# Reading a Binding Surface: A Small Helical Binder on the Sulfur Carrier ThiS

An exposed phenylalanine, set in a strand close to the C-terminal tail, is the landmark of this site. The target is ThiS from Psychromonas, a small protein that carries sulfur on its C-terminal tail for thiamin synthesis. Every structure and every effect on binding below comes from computation; nothing has been tested at the bench.

Target sequence: MNVFVNEQTLEIAPDCNIEELLEALDKPLQGTAVAVNQNILSRSLWSDYSLQEGDHISLFQAIAGG

Starting binder sequence: SIKKLMEKIVEKILEMRGGLNSPDFLKEMKIFLKLAKKHPKILIKVFRKQLKKVIKSGDENKEDYLYIVMALSKKVVSKKYAKKIDEVVENN

In silico complex, binder last:
């Protein structure tokens, strides 16, 4: 299925959650905030939110990693 | 003072719950980024204080909002100050 991460289209596996997405992108968990469709997703919910087709994910990285 | 103004704006943003499209968030963030661009030394002092406070509190919503403010601020300051923001996060 396809999602948008910081304006890039990504094809991802079904049932991928936000925590798995960050790991696949090699993004640090420290200093990272996530918004899904403009709504902040609490870091305690990252493993609970399964991505949906066409989701717009915004990654905000306050630490060097990108 | 500029430091107190920036602290008040950040603290207001950290209390928000309306998401990134909220008119209040967009308004306050626009003001904050103008100040961050003009006063990058003060910006770093504000971030050091606020991050220490937020981490101590354990408030995940405030922590998430603060990382957003920091990430956006890195886009409007020089590479030197963007690296200093990185160091603020890395040291906590």

The landmark is the target's Phe60. In the starting model, the binder covers it with Leu20 from a loop and with Ile68, Ala71 and Leu72 from helix 4. Around this greasy center lie the target's Ala33, Ile40 and Ala62. The rim is more polar: the binder's Glu60 hydrogen-bonds to the target's Ser42 and Ser44, its Asp64 forms a salt bridge with the target's Arg43, and its Lys74 hydrogen-bonds to the backbone of the target's Gln61. Helix 5 of the binder, through Asp86, Val89 and Glu90, lies along the target's tail near Ile63. This starting design is the first reference.

## 1. Asn21→Lys

The first variant carries a mutation in the binder's loop beside Leu20. Predicted affinity stays level, and the reference is unchanged. Asn21 rests against the target's Gln38, and Lys21 does the same. Elsewhere, the binder's Glu60 loses its contact with the target's Arg43. A longer, positively charged side chain seems to be tolerated here, probably because the neighboring glutamine is polar but uncharged.

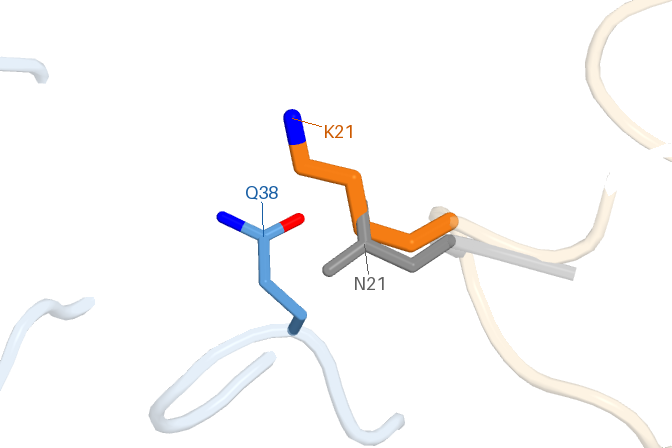
Close-up of Asn21→Lys, with the old side chain in gray, the new one in orange and the target's Gln38 in blue. Each close-up shows one of several predicted models, with close polar atoms joined by dashes; the discussion ignores those that don't recur across predictions.

## 2. Glu90→Ser

This mutation sits in helix 5 of the binder, facing the target's tail. There is no real change in predicted affinity, so the reference stands. Glu90 lies against the target's Ile63, whereas the shorter Ser90 only grazes it. The binder's Lys74 also loses its hydrogen bond to the backbone of the target's Gln61. The likely lesson is that Glu90 contributes little, since a much smaller side chain does as well.

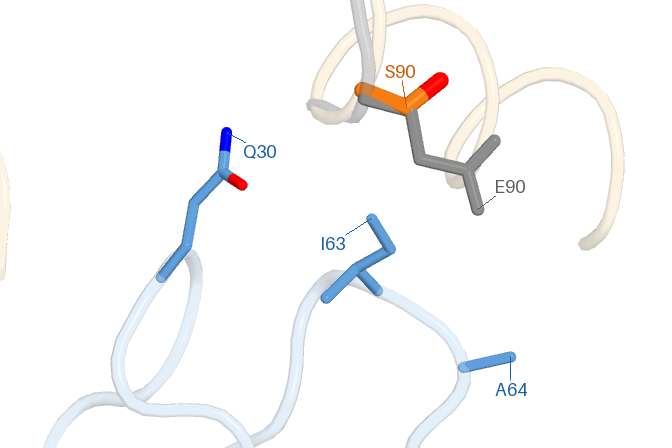
Close-up of Glu90→Ser, with the target's Gln30, Ile63 and Ala64.

## 3. Glu90→Gln

The same position now receives a side chain of similar size but no charge. Predicted affinity is again about equal to the reference, which is kept. Gln90 maintains the contact with the target's Ile63. Nearby, the binder's Lys74 hydrogen-bonds to the backbone of the target's Ala62 instead of Gln61, and Asp86 no longer touches the target's Ala64. Taken with the serine variant, this suggests that neither charge nor length matters much at position 90.

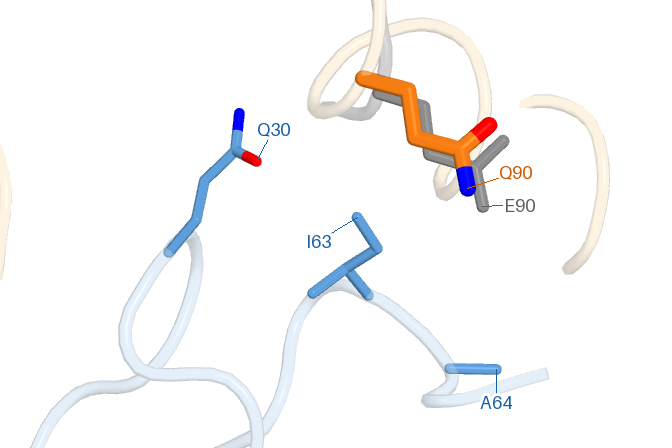
Close-up of Glu90→Gln, with the target's Gln30, Ile63 and Ala64.

## 4. Ala71→Gly

Here the mutation lies in the middle of helix 4 of the binder. Predicted affinity falls, and the reference remains as it was. Ala71 sits against the target's Phe60 and Gln61; for Gly71 the model gives no reliable placement. Glycine has no side chain, so the plausible cost is the loss of a small nonpolar group next to the aromatic ring.

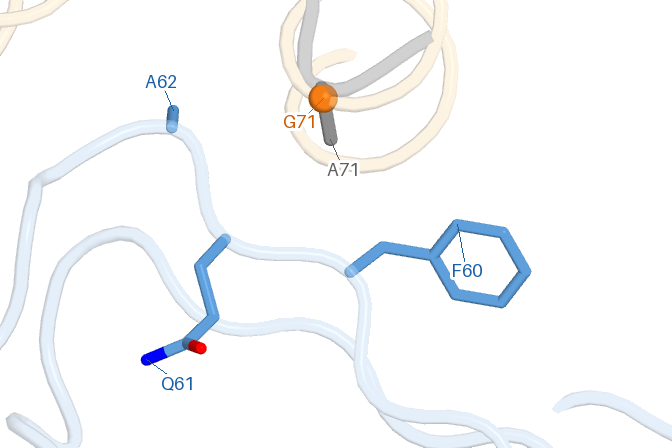
Close-up of Ala71→Gly, with the target's Phe60, Gln61 and Ala62.

## 5. Asp86→Glu

This variant changes helix 5 of the binder, beside the target's tail. Its predicted affinity is higher, and it becomes the new reference. Asp86 touches the target's Ile63 and Ala64 and hydrogen-bonds to the backbone of Ala64. Glu86 keeps both contacts but not that hydrogen bond, while the binder's Lys74 gains one to the backbone of the target's Ile63. Glu60 of the binder loses its contact with the target's Arg43. Glutamate has the same charge as aspartate and is longer, which may suit this spot better, though the mixed contacts do not settle the matter.

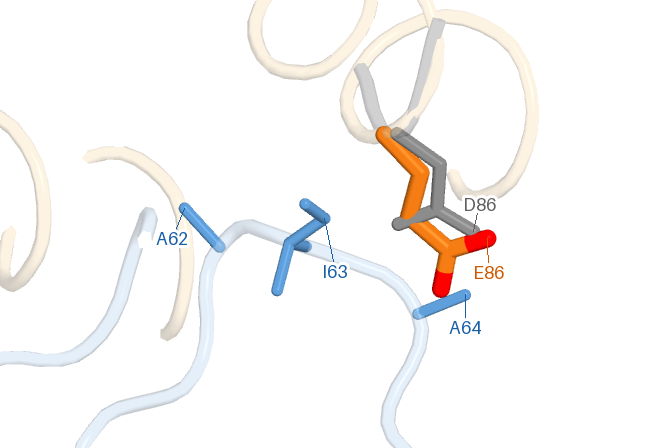
Close-up of Asp86→Glu, with the target's Ala62, Ile63 and Ala64.

## 6. Gln50→Glu

The mutation falls in helix 3 of the binder and adds a negative charge. Predicted affinity holds steady, and Asp86→Glu remains the reference. Neither Gln50 nor Glu50 makes a lasting contact with the target. A flat result is what one would expect from a position away from the interface.

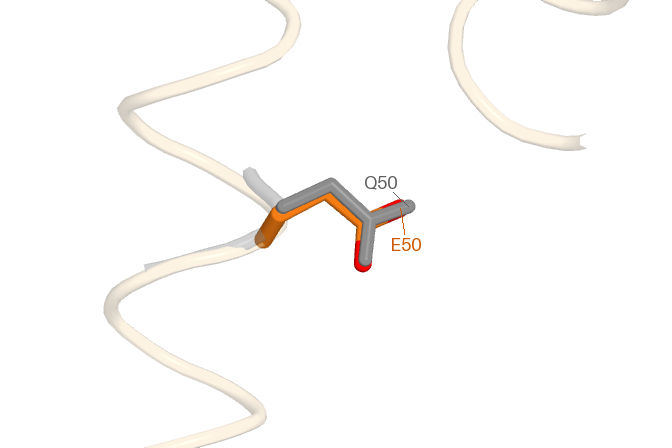
Close-up of Gln50→Glu, with no target residue near enough to be drawn.

## 7. Lys30→Arg

This one exchanges one positively charged side chain for another in helix 2 of the binder. The variant and the reference are predicted to bind about equally well, so the reference does not change. Neither Lys30 nor Arg30 settles against the target. With charge conserved and no contact to alter, little effect is expected.

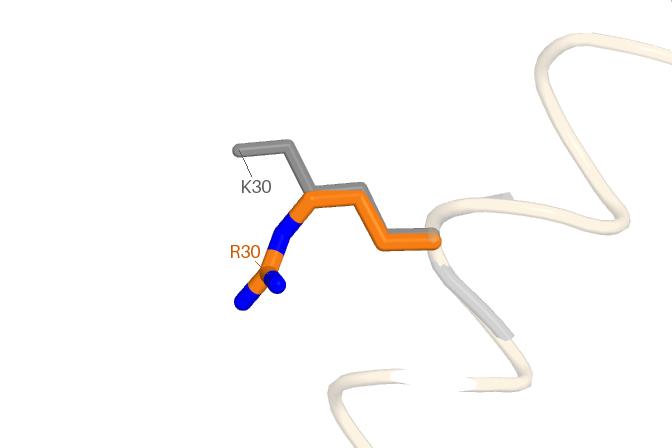
Close-up of Lys30→Arg, with no target residue near enough to be drawn.

## 8. Ile68→Met

Now the mutation is in the greasy center, on helix 4 of the binder. Predicted affinity barely moves, and the reference is retained. Ile68 touches the target's Ala33, Ile40 and Phe60, while Met68 keeps only Phe60. Around it, the binder's Tyr67 gains contact with the target's Thr32, and Asp64 trades its contact with the target's Ile40 for a hydrogen bond to the backbone of Arg43. Both side chains are nonpolar, which may be why the swap is tolerated.

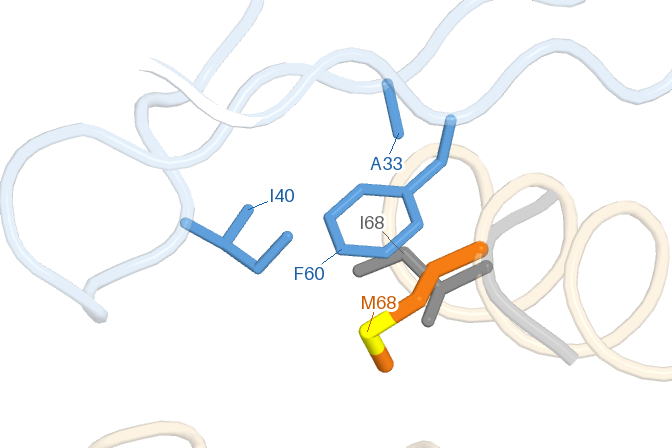
Close-up of Ile68→Met, with the target's Ala33, Ile40 and Phe60.

## 9. Glu60→Asp

This variant shortens an acidic side chain at the polar edge of the binder's helix 4. It matches the reference in predicted affinity, and the reference stays in place. Glu60 hydrogen-bonds to the target's Ser42 and Ser44; Asp60 loses those bonds and lies against the target's Arg43 instead. Keeping a negative charge close to the arginine may offset the lost hydrogen bonds.

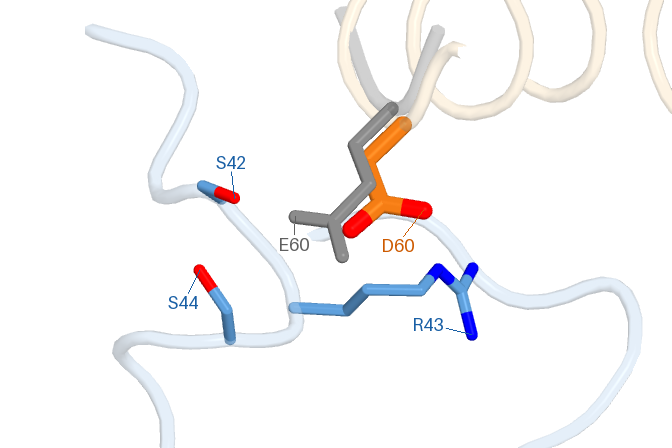
Close-up of Glu60→Asp, with the target's Ser42, Arg43 and Ser44.

## 10. Lys74→Tyr

Near the end of helix 4, a charged binder residue is replaced by an aromatic one. Lower predicted affinity is the result, and the reference is not replaced. Lys74 hydrogen-bonds to the backbone of the target's Gln61 and Ile63 and rests on Ala62. Tyr74 makes only faint contact with Ala62 and Ala64. The binder's Tyr67 and Met70 also lose Ala62, although Glu86 gains a hydrogen bond to the backbone of Ala64, and Val89 gains contact with the target's Gln30, including a hydrogen bond from its own backbone. The likely cost is the loss of lysine's charged, hydrogen-bonding end.

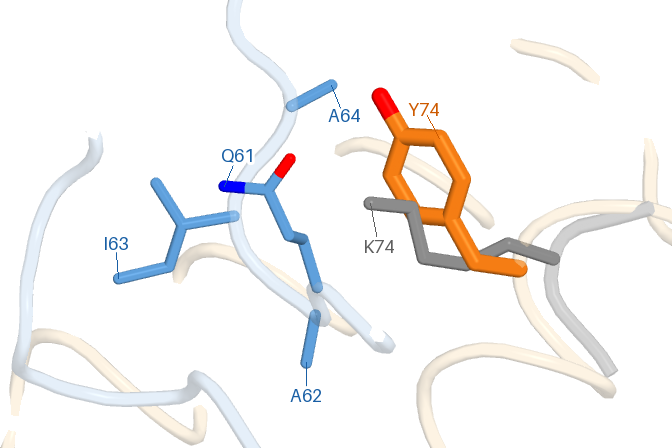
Close-up of Lys74→Tyr, with the target's Gln61, Ala62, Ile63 and Ala64.

## 11. Ile85→Val

The mutation trims a nonpolar side chain in helix 5 of the binder. No meaningful shift in predicted affinity follows, and the reference is kept. Ile85 and Val85 alike make only slight contact with the target's Ala62. Other contacts shift: the binder's Lys74 loses its hydrogen bond to the backbone of Ile63, Val89 gains one from its own backbone to Gln30, and Glu60 touches Arg43. The two side chains are close in size and polarity, which fits the flat result.

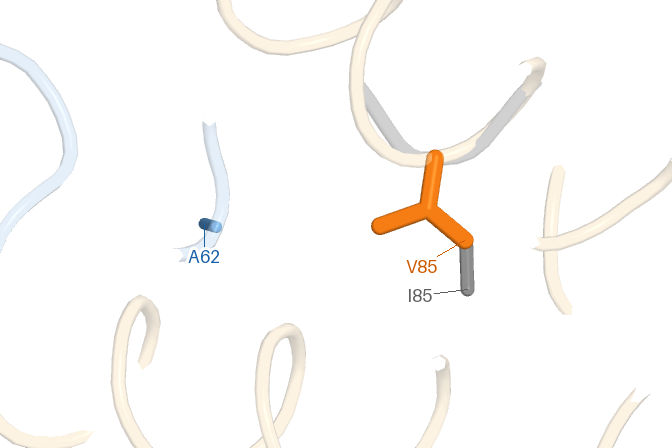
Close-up of Ile85→Val, with the target's Ala62.

## 12. Asn92→Gln

At the binder's last residue, one uncharged polar side chain replaces another. Predicted affinity is essentially unaltered, so the reference carries on. Asn92 has no lasting contact with the target, and Gln92 gains only a light touch on Gln30. As in the previous variant, Glu60 of the binder meets the target's Arg43, and Lys74 loses its hydrogen bond to the backbone of Ile63. The new side chain is similar in character and probably too peripheral to matter.

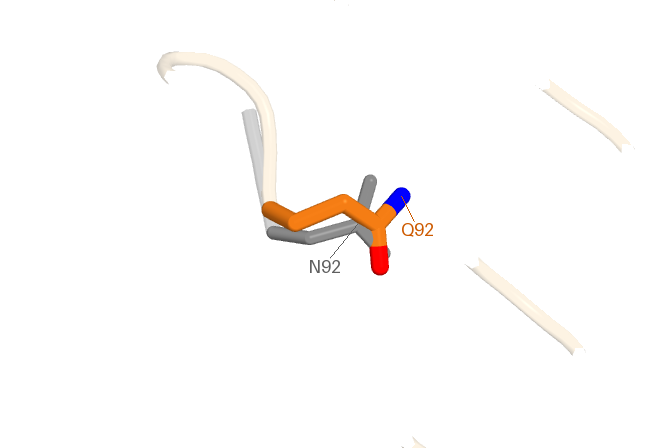
Close-up of Asn92→Gln, with no target residue near enough to be drawn.

## 13. Gly19→Pro

This variant alters the binder's loop just before Leu20. Predicted affinity rises, and the variant takes over as the reference. Gly19 only brushes the target's Gln38 and Asn39, whereas Pro19 sits firmly against Gln38. Glycine offers no side chain, so the added nonpolar surface is a reasonable explanation.

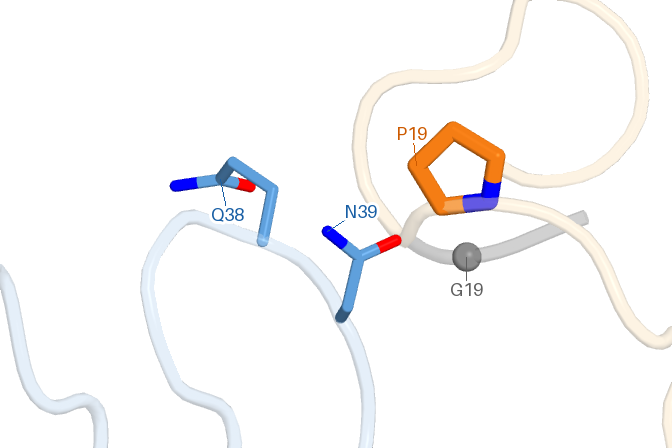
Close-up of Gly19→Pro, with the target's Gln38 and Asn39.

## 14. Tyr65→Met

An aromatic side chain on the binder's helix 4 gives way to a flexible nonpolar one. The prediction puts the two designs level, and Gly19→Pro stays the reference. Tyr65 lies against the target's Ile40, and so does Met65. Isoleucine is nonpolar and apparently accepts either partner, so an aromatic ring does not seem necessary.

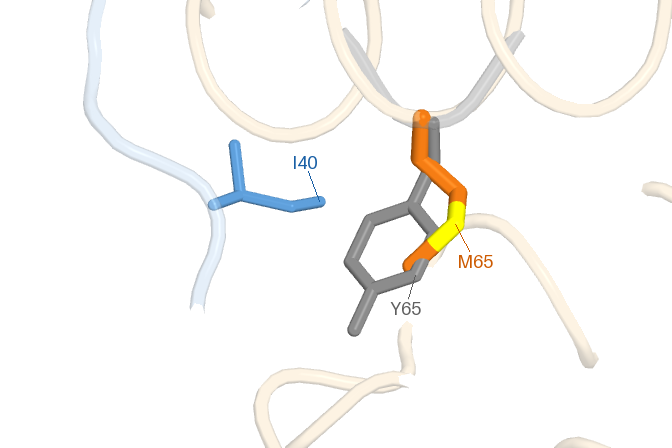
Close-up of Tyr65→Met, with the target's Ile40.

## 15. Asp64→Ala

Here a charged side chain on helix 4 of the binder is cut back to a small nonpolar one. The variant has higher predicted affinity and becomes the reference. Asp64 touches the target's Ile40 and forms a salt bridge with Arg43; Ala64 keeps the first and gives up the second. Meanwhile the binder's Glu60 gains hydrogen bonds to the backbone of the target's Arg43 and Ser44 and rests against Ser42, though it loses its hydrogen bond to Ser42. A small, uncharged residue may simply suit the nonpolar isoleucine better than an acid does.

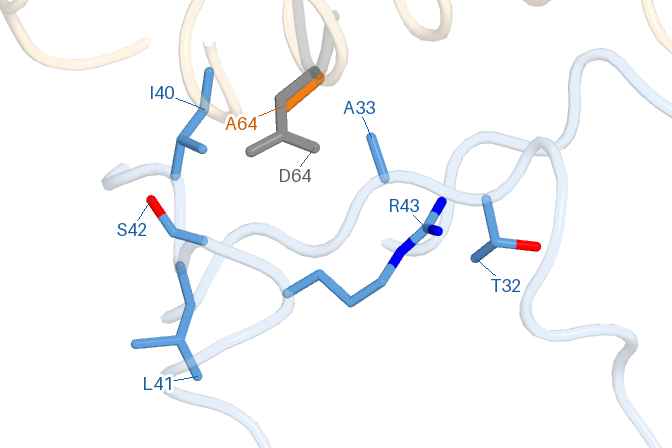
Close-up of Asp64→Ala, with the target's Thr32, Ala33, Ile40, Leu41, Ser42 and Arg43.

## 16. Tyr67→His

The mutation replaces one ring with a smaller, more polar one on helix 4 of the binder. Predicted affinity drops, and Asp64→Ala remains the reference. Both Tyr67 and His67 touch the target's Gly31 and Ala62, and the binder's Lys74 even gains a hydrogen bond to the backbone of Ile63. The contacts therefore do not explain the fall; histidine's smaller size and greater polarity are a possible reason.

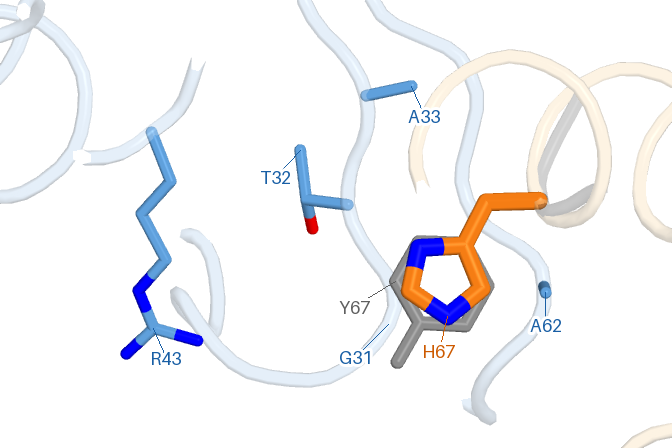
Close-up of Tyr67→His, with the target's Gly31, Thr32, Ala33, Arg43 and Ala62.

## 17. Ala64→Ile

Position 64 of the binder now receives a bulky nonpolar side chain. Predicted affinity falls sharply, and the reference is kept. Ala64 touches the target's Ile40; Ile64 does too, and adds Ser42. In exchange, the binder's Glu60 loses its contact with Ser42 and its hydrogen bond to Ser44. Isoleucine is probably too large for this spot, crowding out its polar neighbor.

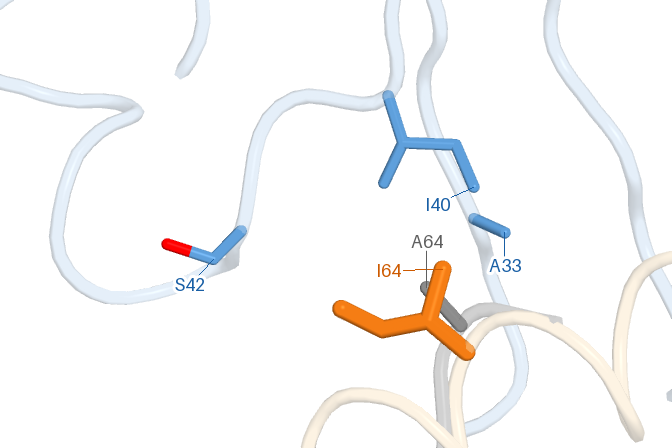
Close-up of Ala64→Ile, with the target's Ala33, Ile40 and Ser42.

## The final design

The overall best is the last reference, which combines Asp86→Glu, Gly19→Pro and Asp64→Ala. Its predicted affinity is far higher than that of the starting design, and its modelled interface is confident.

Final binder sequence: SIKKLMEKIVEKILEMRGPLNSPDFLKEMKIFLKLAKKHPKILIKVFRKQLKKVIKSGDENKEAYLYIVMALSKKVVSKKYAKKIEEVVENN

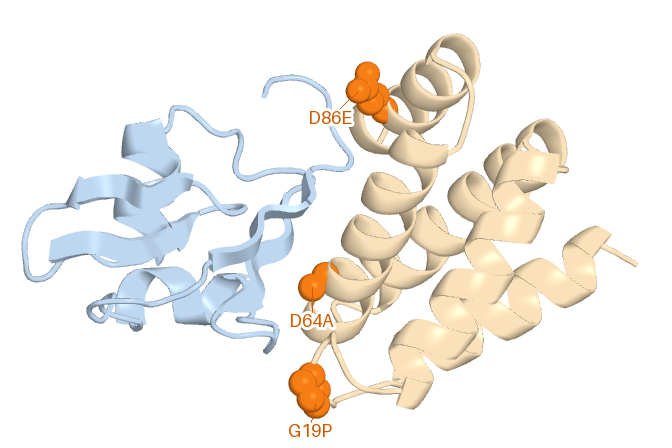
The whole final complex, with the target in pale blue, the binder in pale orange and the side chains that differ from the start as orange spheres.

## What this target wants from a binder

The predictions favor a nonpolar helix face over the target's Phe60, with polar groups at its edges. At the center, Ala71 should keep at least its small side chain, since glycine is predicted to be worse. Position 68 accepts isoleucine or methionine. Leu20 and Leu72 also cover Phe60, but no mutation tests them, so their importance is inferred from contacts alone.

Facing the target's Ile40, position 64 favors a small, uncharged residue: alanine is predicted to beat aspartate and, by a wide margin, isoleucine. Position 65 is more lenient and takes tyrosine or methionine. Near Ala62, the predictions favor tyrosine over histidine at 67 and lysine over tyrosine at 74, where the side chain can reach the target's backbone.

At the edges, proline at 19 is favored beside Gln38, and glutamate is favored over aspartate at 86 beside the tail. An acid at 60 suits the stretch from Ser42 to Ser44; glutamate and aspartate come out level, though they were compared only while Asp64 was still present. Positions 21 and 90 tolerate change, and 30, 50, 85 and 92 have little or no contact to improve.

What to avoid, then, is bulk at 64, a missing side chain at 71, and the loss of lysine at 74. A contact gained or lost is not a verdict in itself: removing the salt bridge to Arg43 comes with higher predicted affinity, and histidine at 67 keeps its contacts yet is predicted to bind less well.